# Swaps in a minibinder against a bacterial universal stress protein

The target was a bacterial universal stress protein.

Target sequence: MFKKILVPLDGSKFSEAVLPQVRSLAQMYQAEVFVLQVTEPLRPSLYPQGVALLEQLVREMRAEANAYTHKMATTLNDQDIRAHAEVVDAVNIANAILSYAEAKGVDLIALSTHGRSGVSRWLLGSTADKVIHGATVPVLLVRPNLSEGGQSGGVA

Starting binder sequence: MEELKKELEERVKEILEKNGYDPSEVKVEVKAEFGDYILSAIIKKGDVRLSADIKKGGIPIVEGENANDEKSIVLFVQLLVIMQTLSKKLR

Here is the predicted structure of the unmutated complex.
Amino acid sequence: MFKKILVPLDGSKFSEAVLPQVRSLAQMYQAEVFVLQVTEPLRPSLYPQGVALLEQLVREMRAEANAYTHKMATTLNDQDIRAHAEVVDAVNIANAILSYAEAKGVDLIALSTHGRSGVSRWLLGSTADKVIHGATVPVLLVRPNLSEGGQSGGVA
Amino acid sequence: MEELKKELEERVKEILEKNGYDPSEVKVEVKAEFGDYILSAIIKKGDVRLSADIKKGGIPIVEGENANDEKSIVLFVQLLVIMQTLSKKLR
């Protein structure tokens, strides 16, 4: 049924709220999991004289995203789930998620209703809202516990 | 639409019974042609809340709140499968 699950994460504990459900789904259906983080590319037109510094900062941001997604994928693999770490550069995060889902032929997008720019419990994050409206495959959402704060279990 | 609403009600009842849920502990609400949604269901047990919707365009969207135990996760996935099955009848 669900064999390829896309899991967008942004490094925040709020985005990680979906992981318990993803772990159980992947074990139940023996699914592959694609852990995706989208990073912002350079905007050279804003910093023509600082391009070398901006390139270094982007390289560091991408290295952090690679390390984060690899950590998440490794934790899932240690639990016998086939997981892949993916990092994509894009300005429009939701479009990047949707395009990646189509390119990999995923059959489920699983994400938190909130990421690092979390708001009240009653609202959707802007990325989740755009993914819901643009998705061509089922979307599974998990609402994080915003009021409890402070605890992130990672993929455990 | 009344036929799909009735089918959703029946299928939700079936998965609740199959998974050993006590009907007195679970609240179920099913609606058809509600706002921007063609078909929707809400299942509540204690502080666990599962909701499922099929929007115009026929794509299922499911949401879980406090559904981290194995029994709730299984129910959540089964609800997703029901909504996917019914969404094919809307196309």
């Amino acid at each position: 049924m669900f064999k390829k699950i896309l899991v967008p994460l942004d490094g925040s504990k709020f985005s990680e709220a979906v992981l318990p459900q993803v772990r159980s789904l992947a074990q139940m259906y023996q699914a592959e999991v694609f852990v995706l983080q989208v990073t912002e590319p350079l905007r050279p037109s804003l910093y023509p004289q600082g391009v070398a510094l901006l390139e270094q900062l982007v390289r560091e941001m991408r290295a952090e995203a690679n390390a984060y997604t690899h950590k998440m994928a490794t934790t899932l693999n240690d639990q016998d789930i086939r997981a892949h770490a993916e990092v994509v550069d894009a300005v429009n995060i939701a479009n990047a998620i949707l395009s990646y889902a189509e390119a990999k032929g995923v059959d489920l997008i699983a994400l938190s209703t909130h990421g690092r720019s979390g708001v009240s419990r009653w609202l959707l994050g802007s990325t989740a809202d755009k993914v819901i409206h643009g998705a061509t495959v089922p979307v599974l959402l998990v609402r994080p516990n915003l009021s409890e704060g402070g605890q992130s279990g990672g993929v455990a | 639409m009344e036929e799909l609403k009735k089918e959703l009600e029946e299928r939700v009842k079936e998965i609740l019974e199959k998974n050993g849920y006590d009907p007195s502990e679970v609240k179920v609400e099913v609606k058809a042609e509600f706002g921007d949604y063609i078909l929707s269901a809400i299942i509540k047990k204690g502080d666990v809340r599962l909701s499922a919707d099929i929007k115009k365009g026929g794509i299922p969207i499911v949401e879980g709140e406090n559904a981290n135990d194995e029994k709730s996760i299984v129910l959540f996935v089964q609800l997703l499968v029901i909504m996917q099955t019914l969404s094919k009848k809307l196309r």

All structures and outcomes here are computed predictions, and none has been confirmed by experiment.

## E63R and L80R

The binder swaps E63R and L80R sent computed binding far below that of the starting design, the first incumbent. The mutant had no reliable pose. Before the swaps, E63 on the binder's fourth strand had formed a salt bridge with the target's R143, and L80 on its second helix had rested against the target's F2 and L108. Arginine at 80 would push a charge into a hydrophobic patch, a plausible cause, although the swaps were not separated.

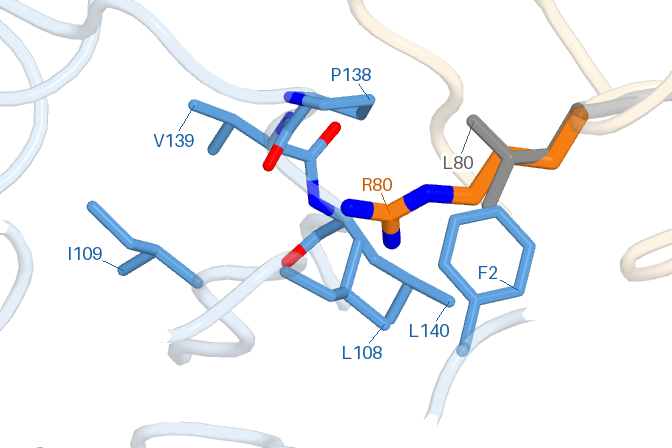
L80R laid onto the earlier pose near the target's F2, L108 and L140, with the old side chain gray, the new one orange and target residues blue. In every panel, a dashed line is a polar contact in that particular model; a bond that most other predictions lack is treated as absent in the text.

## I59T, I61T and V62G

Together, I59T, I61T and V62G were predicted to destabilize the complex severely, and no convincing arrangement emerged. All three sat on the fourth strand. I59 had touched the target's T136 and I61 its I132, while V62 had covered L140 and made backbone hydrogen bonds to V139 and L141. The threonines offered less nonpolar surface, and glycine tends to loosen a strand, so both packing and backbone pairing may have suffered.

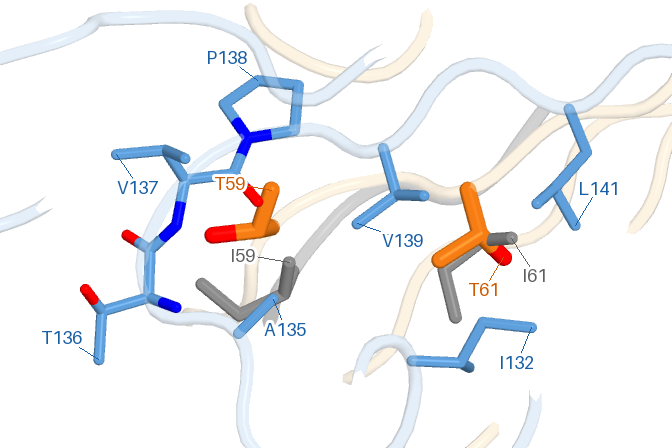
I59T and I61T laid onto the earlier pose beside the target's I132, T136, V139 and L141.

## I59K and E65I

The mutant with I59K and E65I scored far below the incumbent and could not be placed with confidence. Lysine brought a charge to the position that had packed against the target's T136. Farther along the strand, isoleucine replaced a glutamate that had paired with the target's R121 and leaned on R143. Either change could have been responsible.

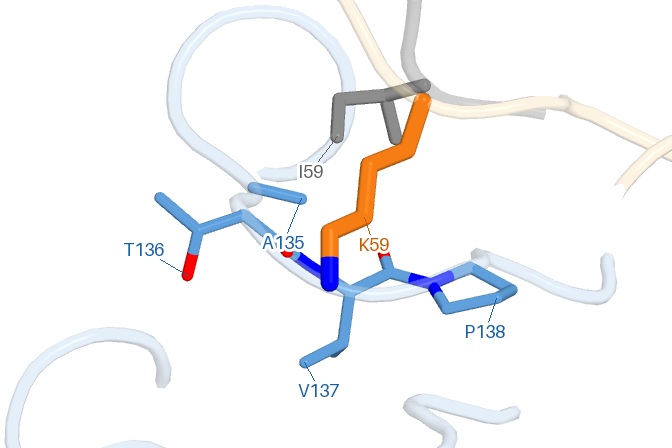
I59K laid onto the earlier pose near the target's A135, T136, V137 and P138.

## P60E, I73S and F76Y

Combining P60E, I73S and F76Y was expected to reduce affinity. E60 preserved proline's contact with the target's P138 and its backbone hydrogen bond to V139. On the helix, S73 traded packing against the target's Q21 for hydrogen bonds to Q21 and S24, and Y76 kept the contact with L140 while adding Q21. The binder's I59 and I61 also picked up contacts. These gains did not explain the decline, though hydrogen bonds that merely replace those to water may repay little of the packing given up.

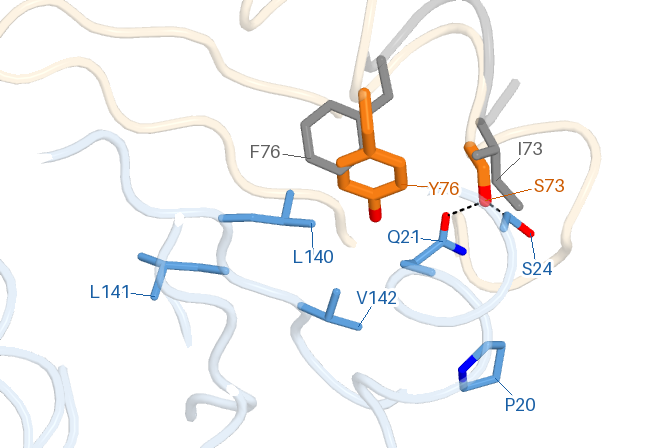
F76Y and I73S with the target's Q21, S24 and L140.

## A41V and Q84T

With A41V and Q84T, computed binding went up, and this mutant became the incumbent. On the helix, Q84 had only grazed the target's P138, whereas T84 packed against F2, perhaps because its short, branched side chain fitted that hydrophobic surface. Position 41, on the second strand, had no lasting target contact with either residue, but valine may have steadied the binder's own sheet. The gain belonged to the pair and came despite the binder's V62 losing touch with the target's L140.

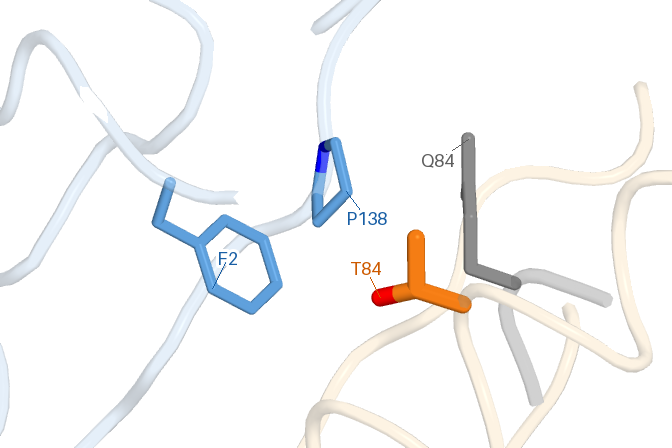
Q84T beside the target's F2 and P138.

## I59L, I61F and E65Y

The swaps I59L, I61F and E65Y were predicted to weaken binding greatly, leaving the pose uncertain. In the incumbent, I59 met the target's T136, I61 fitted against I132, V139 and L141, and E65 paired with R121 and lay along R143. Positions 59 and 61 stayed hydrophobic but lost their strand-favoring beta branches, and two aromatic rings arrived. Nonpolar character alone seemed insufficient along this strand.

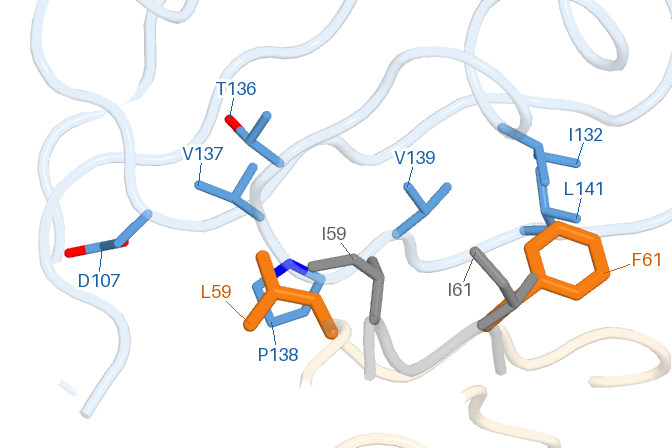
I59L and I61F laid onto the earlier pose near the target's I132, T136, V139 and L141.

## I61L and I73M

Computed binding dropped steeply with I61L and I73M. Leucine reached the same target residues as I61 had, namely I132, V139 and L141. Methionine at 73 held on to the target's P20 but lost Q21. So small a change in contacts hardly accounted for the drop, which suggested that the exact shape of one or both isoleucines mattered.

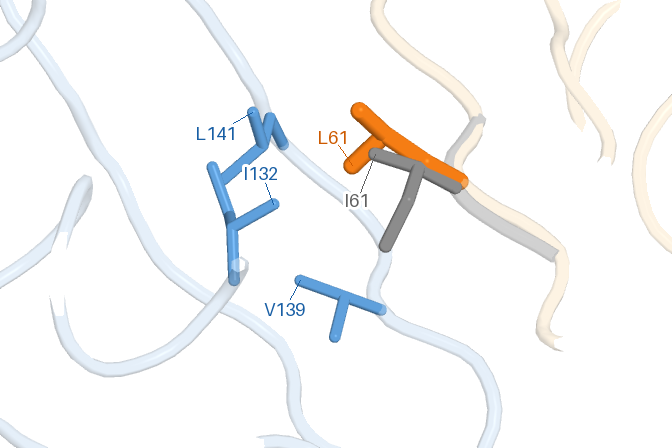
I61L against the target's I132, V139 and L141.

## V62I, F76L and L80M

The mutant carrying V62I, F76L and L80M scored well below the incumbent, a large loss. I62 kept the backbone pairing and reached the target's L140. However, L76 retained only L140 from phenylalanine's contacts with the target's Q21, L140 and V142, and M80 kept F2 and L25 while losing L108 and L140. Other helix contacts shifted, with the binder's V81 leaving the target's Y29 and T84 leaving F2. The helix probably sat less snugly over the target's sheet.

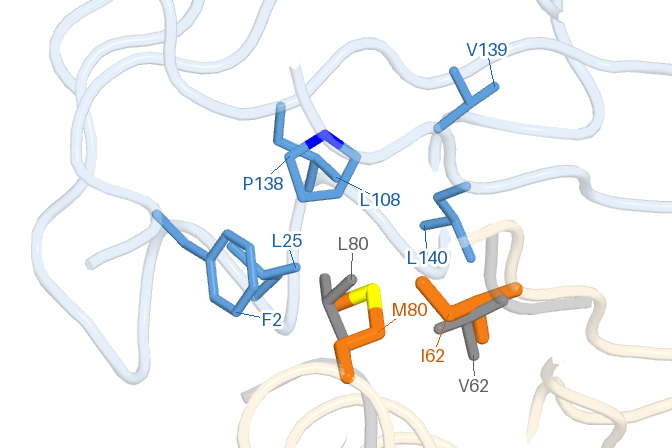
L80M and V62I among the target's F2, L25, L108 and L140.

## V74M and T85E

V74M with T85E was expected to enhance affinity, and both swaps were carried forward. Neither helix position had made a steady target contact before. The longer methionine now reached the target's M28, while E85 still had no consistent partner. Extra nonpolar packing at the edge of the interface was a reasonable explanation, but a contribution from the glutamate could not be excluded.

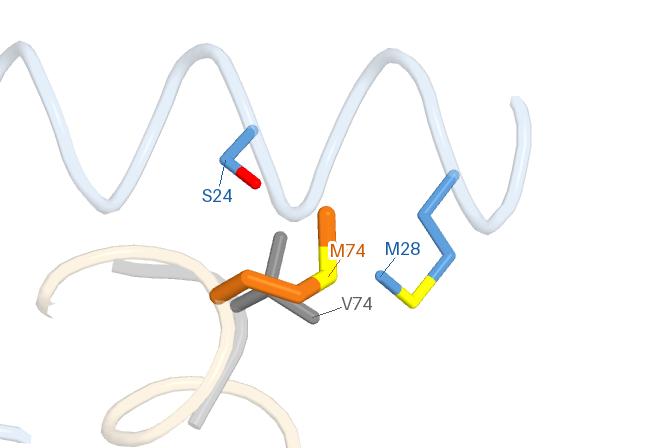
V74M near the target's S24 and M28.

## K55I and E65Y

Pairing K55I with E65Y was predicted to destabilize the complex substantially. K55, on the third strand, had brushed the target's I132, and isoleucine made no steady contact. Y65 still lay against the target's R143 but lacked the salt bridge to R121. The binder's I61 also lost the target's V139, and the backbone of binder A67 lost its hydrogen bond to Q21. The ring may have displaced the strand end and following loop, although K55I could have shared the blame.

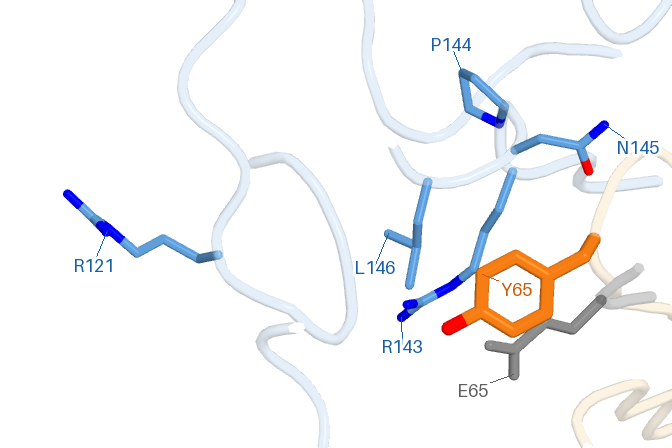
E65Y near the target's R121 and R143.

## N66L and K88M

Computed binding went down with N66L and K88M. In the loop after the fourth strand, N66 had skimmed the target's R121, R143 and N145, and leucine only skimmed Q21 and R143. Position 88 remained in marginal contact with the target's M1. Neither hydrophobic replacement found real packing, and the binder again lost the contacts from I61 to the target's V139 and from A67 to Q21, possibly because the loop had shifted.

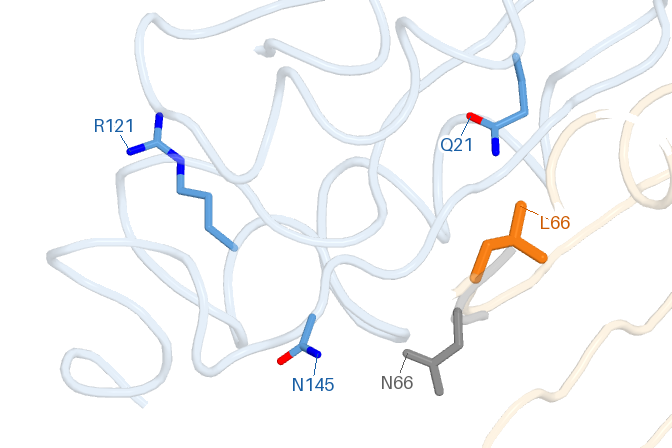
N66L near the target's Q21, R121 and N145.

## P60A, F76H and V81T

The combination of P60A, F76H and V81T was predicted to strengthen binding and became the new incumbent. A60 gave up packing on the target's P138 but kept the backbone bond to V139, and the binder's T84 now touched P138. H76 lost phenylalanine's contact with the target's V142, yet still packed against Q21 and L140 and added hydrogen bonds to Q21 and the L141 backbone. T81 replaced valine's packing on the target's Y29 with a hydrogen bond and also met M1. Both helix swaps added polar partners with little change in size, which may have explained the gain, though no swap was tested alone.

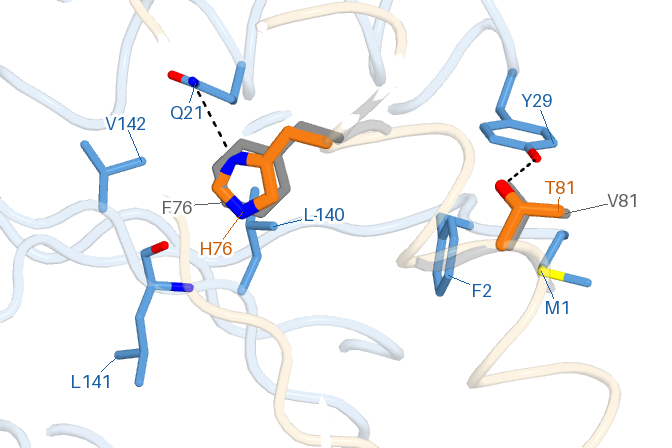
F76H and V81T with the target's M1, Q21, Y29, L140 and L141.

## E65D and T81F

E65D and T81F were expected to reduce affinity sharply. In the incumbent, E65 both packed against the target's R143 and formed a salt bridge with it, and the shorter aspartate kept only the bridge. F81 packed on the target's M1 and Y29 without threonine's hydrogen bond. Despite new contacts from the binder's E63 and N66, its I61 lost the target's V139, and both A67 and V77 lost Q21. Too little reach at 65 or too much bulk at 81 may have unseated the binder.

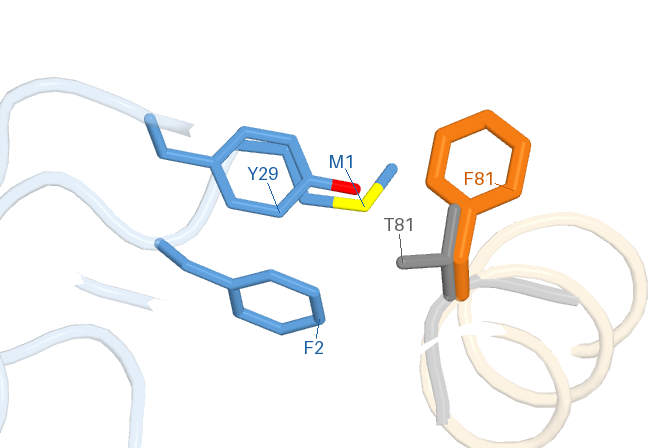
T81F beside the target's M1, F2 and Y29.

## A60E and E65H

The A60E and E65H mutant scored far below the incumbent, with no dependable pose. A60 had bonded to the target's V139 through its backbone, an interaction that glutamate had preserved in an earlier mutant. That made histidine, replacing the flexible side chain along the target's R143, a tentative suspect, although both mutants containing E60 had lost ground.

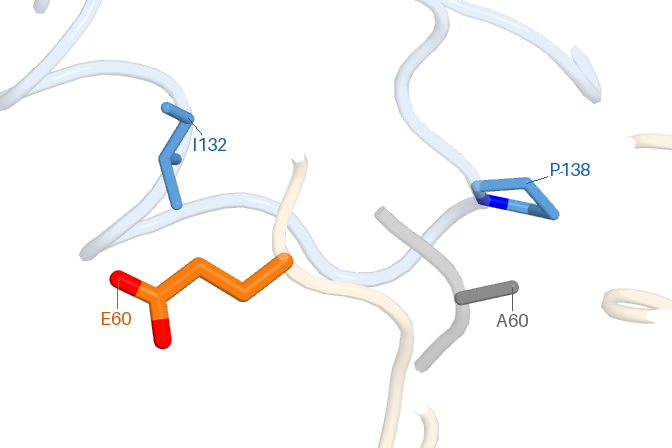
A60E laid onto the earlier pose near the target's I132 and P138.

## T81I and E85R

T81I and E85R left computed binding essentially unchanged, so the incumbent stayed. I81 packed against the target's Y29, giving up the hydrogen bond and the contact with M1. R85 touched the target's M1, as E85 did in the incumbent, and the binder's M74 lost the target's M28. Unless opposing effects cancelled, neither the hydroxyl at 81 nor the sign of the charge at 85 appeared essential.

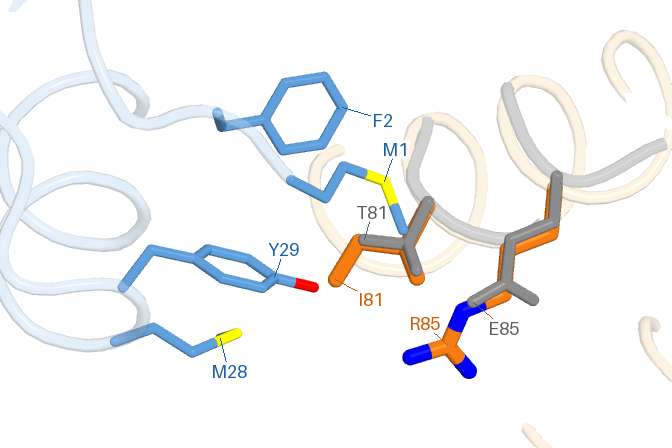
T81I and E85R near the target's M1, M28 and Y29.

## I61W and V77W

Introducing I61W and V77W was predicted to weaken binding. W61 kept the target's I132 and V139 and added L141. V77 had touched the target's Q21 and L25, whereas W77 spread over S24, L25, M28 and Y29 and hydrogen-bonded to S24. Meanwhile, the binder's V62, M74 and L80 lost the target's L140, M28 and L25, respectively. The large rings seemed to gain their contacts by propping neighboring side chains away.

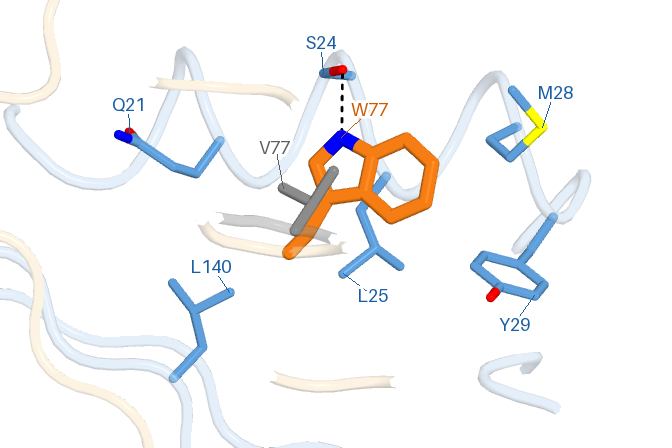
V77W against the target's S24, L25, M28 and Y29.

## E63K, E65R and M74Q

The mutant with E63K, E65R and M74Q scored about level with the incumbent and was not kept. K63 still packed on the target's L141, and R65 still packed on R143 despite their like charges, but both salt bridges to R143 were gone. Q74 exchanged packing on the target's M28 for a hydrogen bond to S24. Barring compensation from Q74, the bridges looked dispensable, and length and flexibility seemed more important than charge. This also pointed to L80R as the likelier problem in the first mutant.

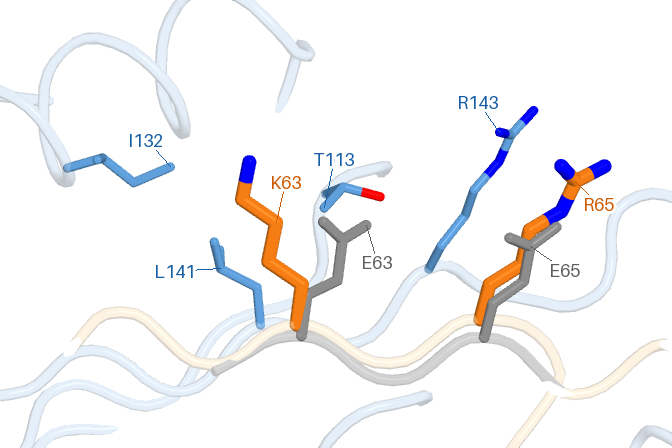
E63K and E65R near the target's L141 and R143.

## The resulting design and the target's preferences

The best design carried A41V, P60A, V74M, F76H, V81T, Q84T and T85E. It scored far above the start, and its predicted interface was confident.

Final binder sequence: MEELKKELEERVKEILEKNGYDPSEVKVEVKAEFGDYILSVIIKKGDVRLSADIKKGGIAIVEGENANDEKSIMLHVQLLTIMTELSKKLR

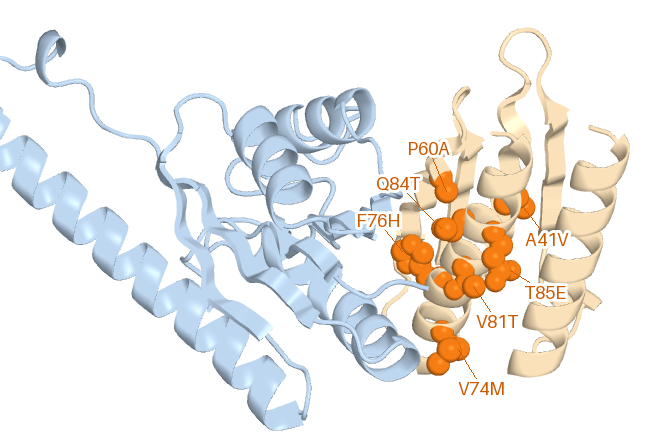
The final complex, with the target pale blue, the binder pale orange and side chains that differ from the start as orange spheres.

The predictions favored a binder strand paired with the edge of the target's sheet, with the backbones of A60, V62 and G64 bonding to the target's V139, L141 and R143. Beta-branched hydrophobic residues suited 59, 61 and 62, facing the target's T136, I132 and L140. Long, flexible side chains of either charge suited 63 and 65. Every mutant with a ring, isoleucine or aspartate at 65 fared much worse, though always alongside other swaps.

On the binder's helix, the predictions favored leucine at 80 against the target's F2, L25, L108 and L140, isoleucine at 73 against P20 and Q21, and a compact valine at 77 against Q21 and L25. Position 76 did best with a ring that could both pack on the target's L140 and hydrogen-bond nearby. Modest, branched residues suited 81 and 84 near the target's Y29 and F2, while 74 and 85 appeared more tolerant.

Because swaps always came in groups, these preferences remained inferences. The predictions argued against charge at 80, small polar residues or glycine in place of the strand's hydrophobic residues, bulky aromatics at 61, 77 or 81, and hydrophobic swaps with nothing to pack against.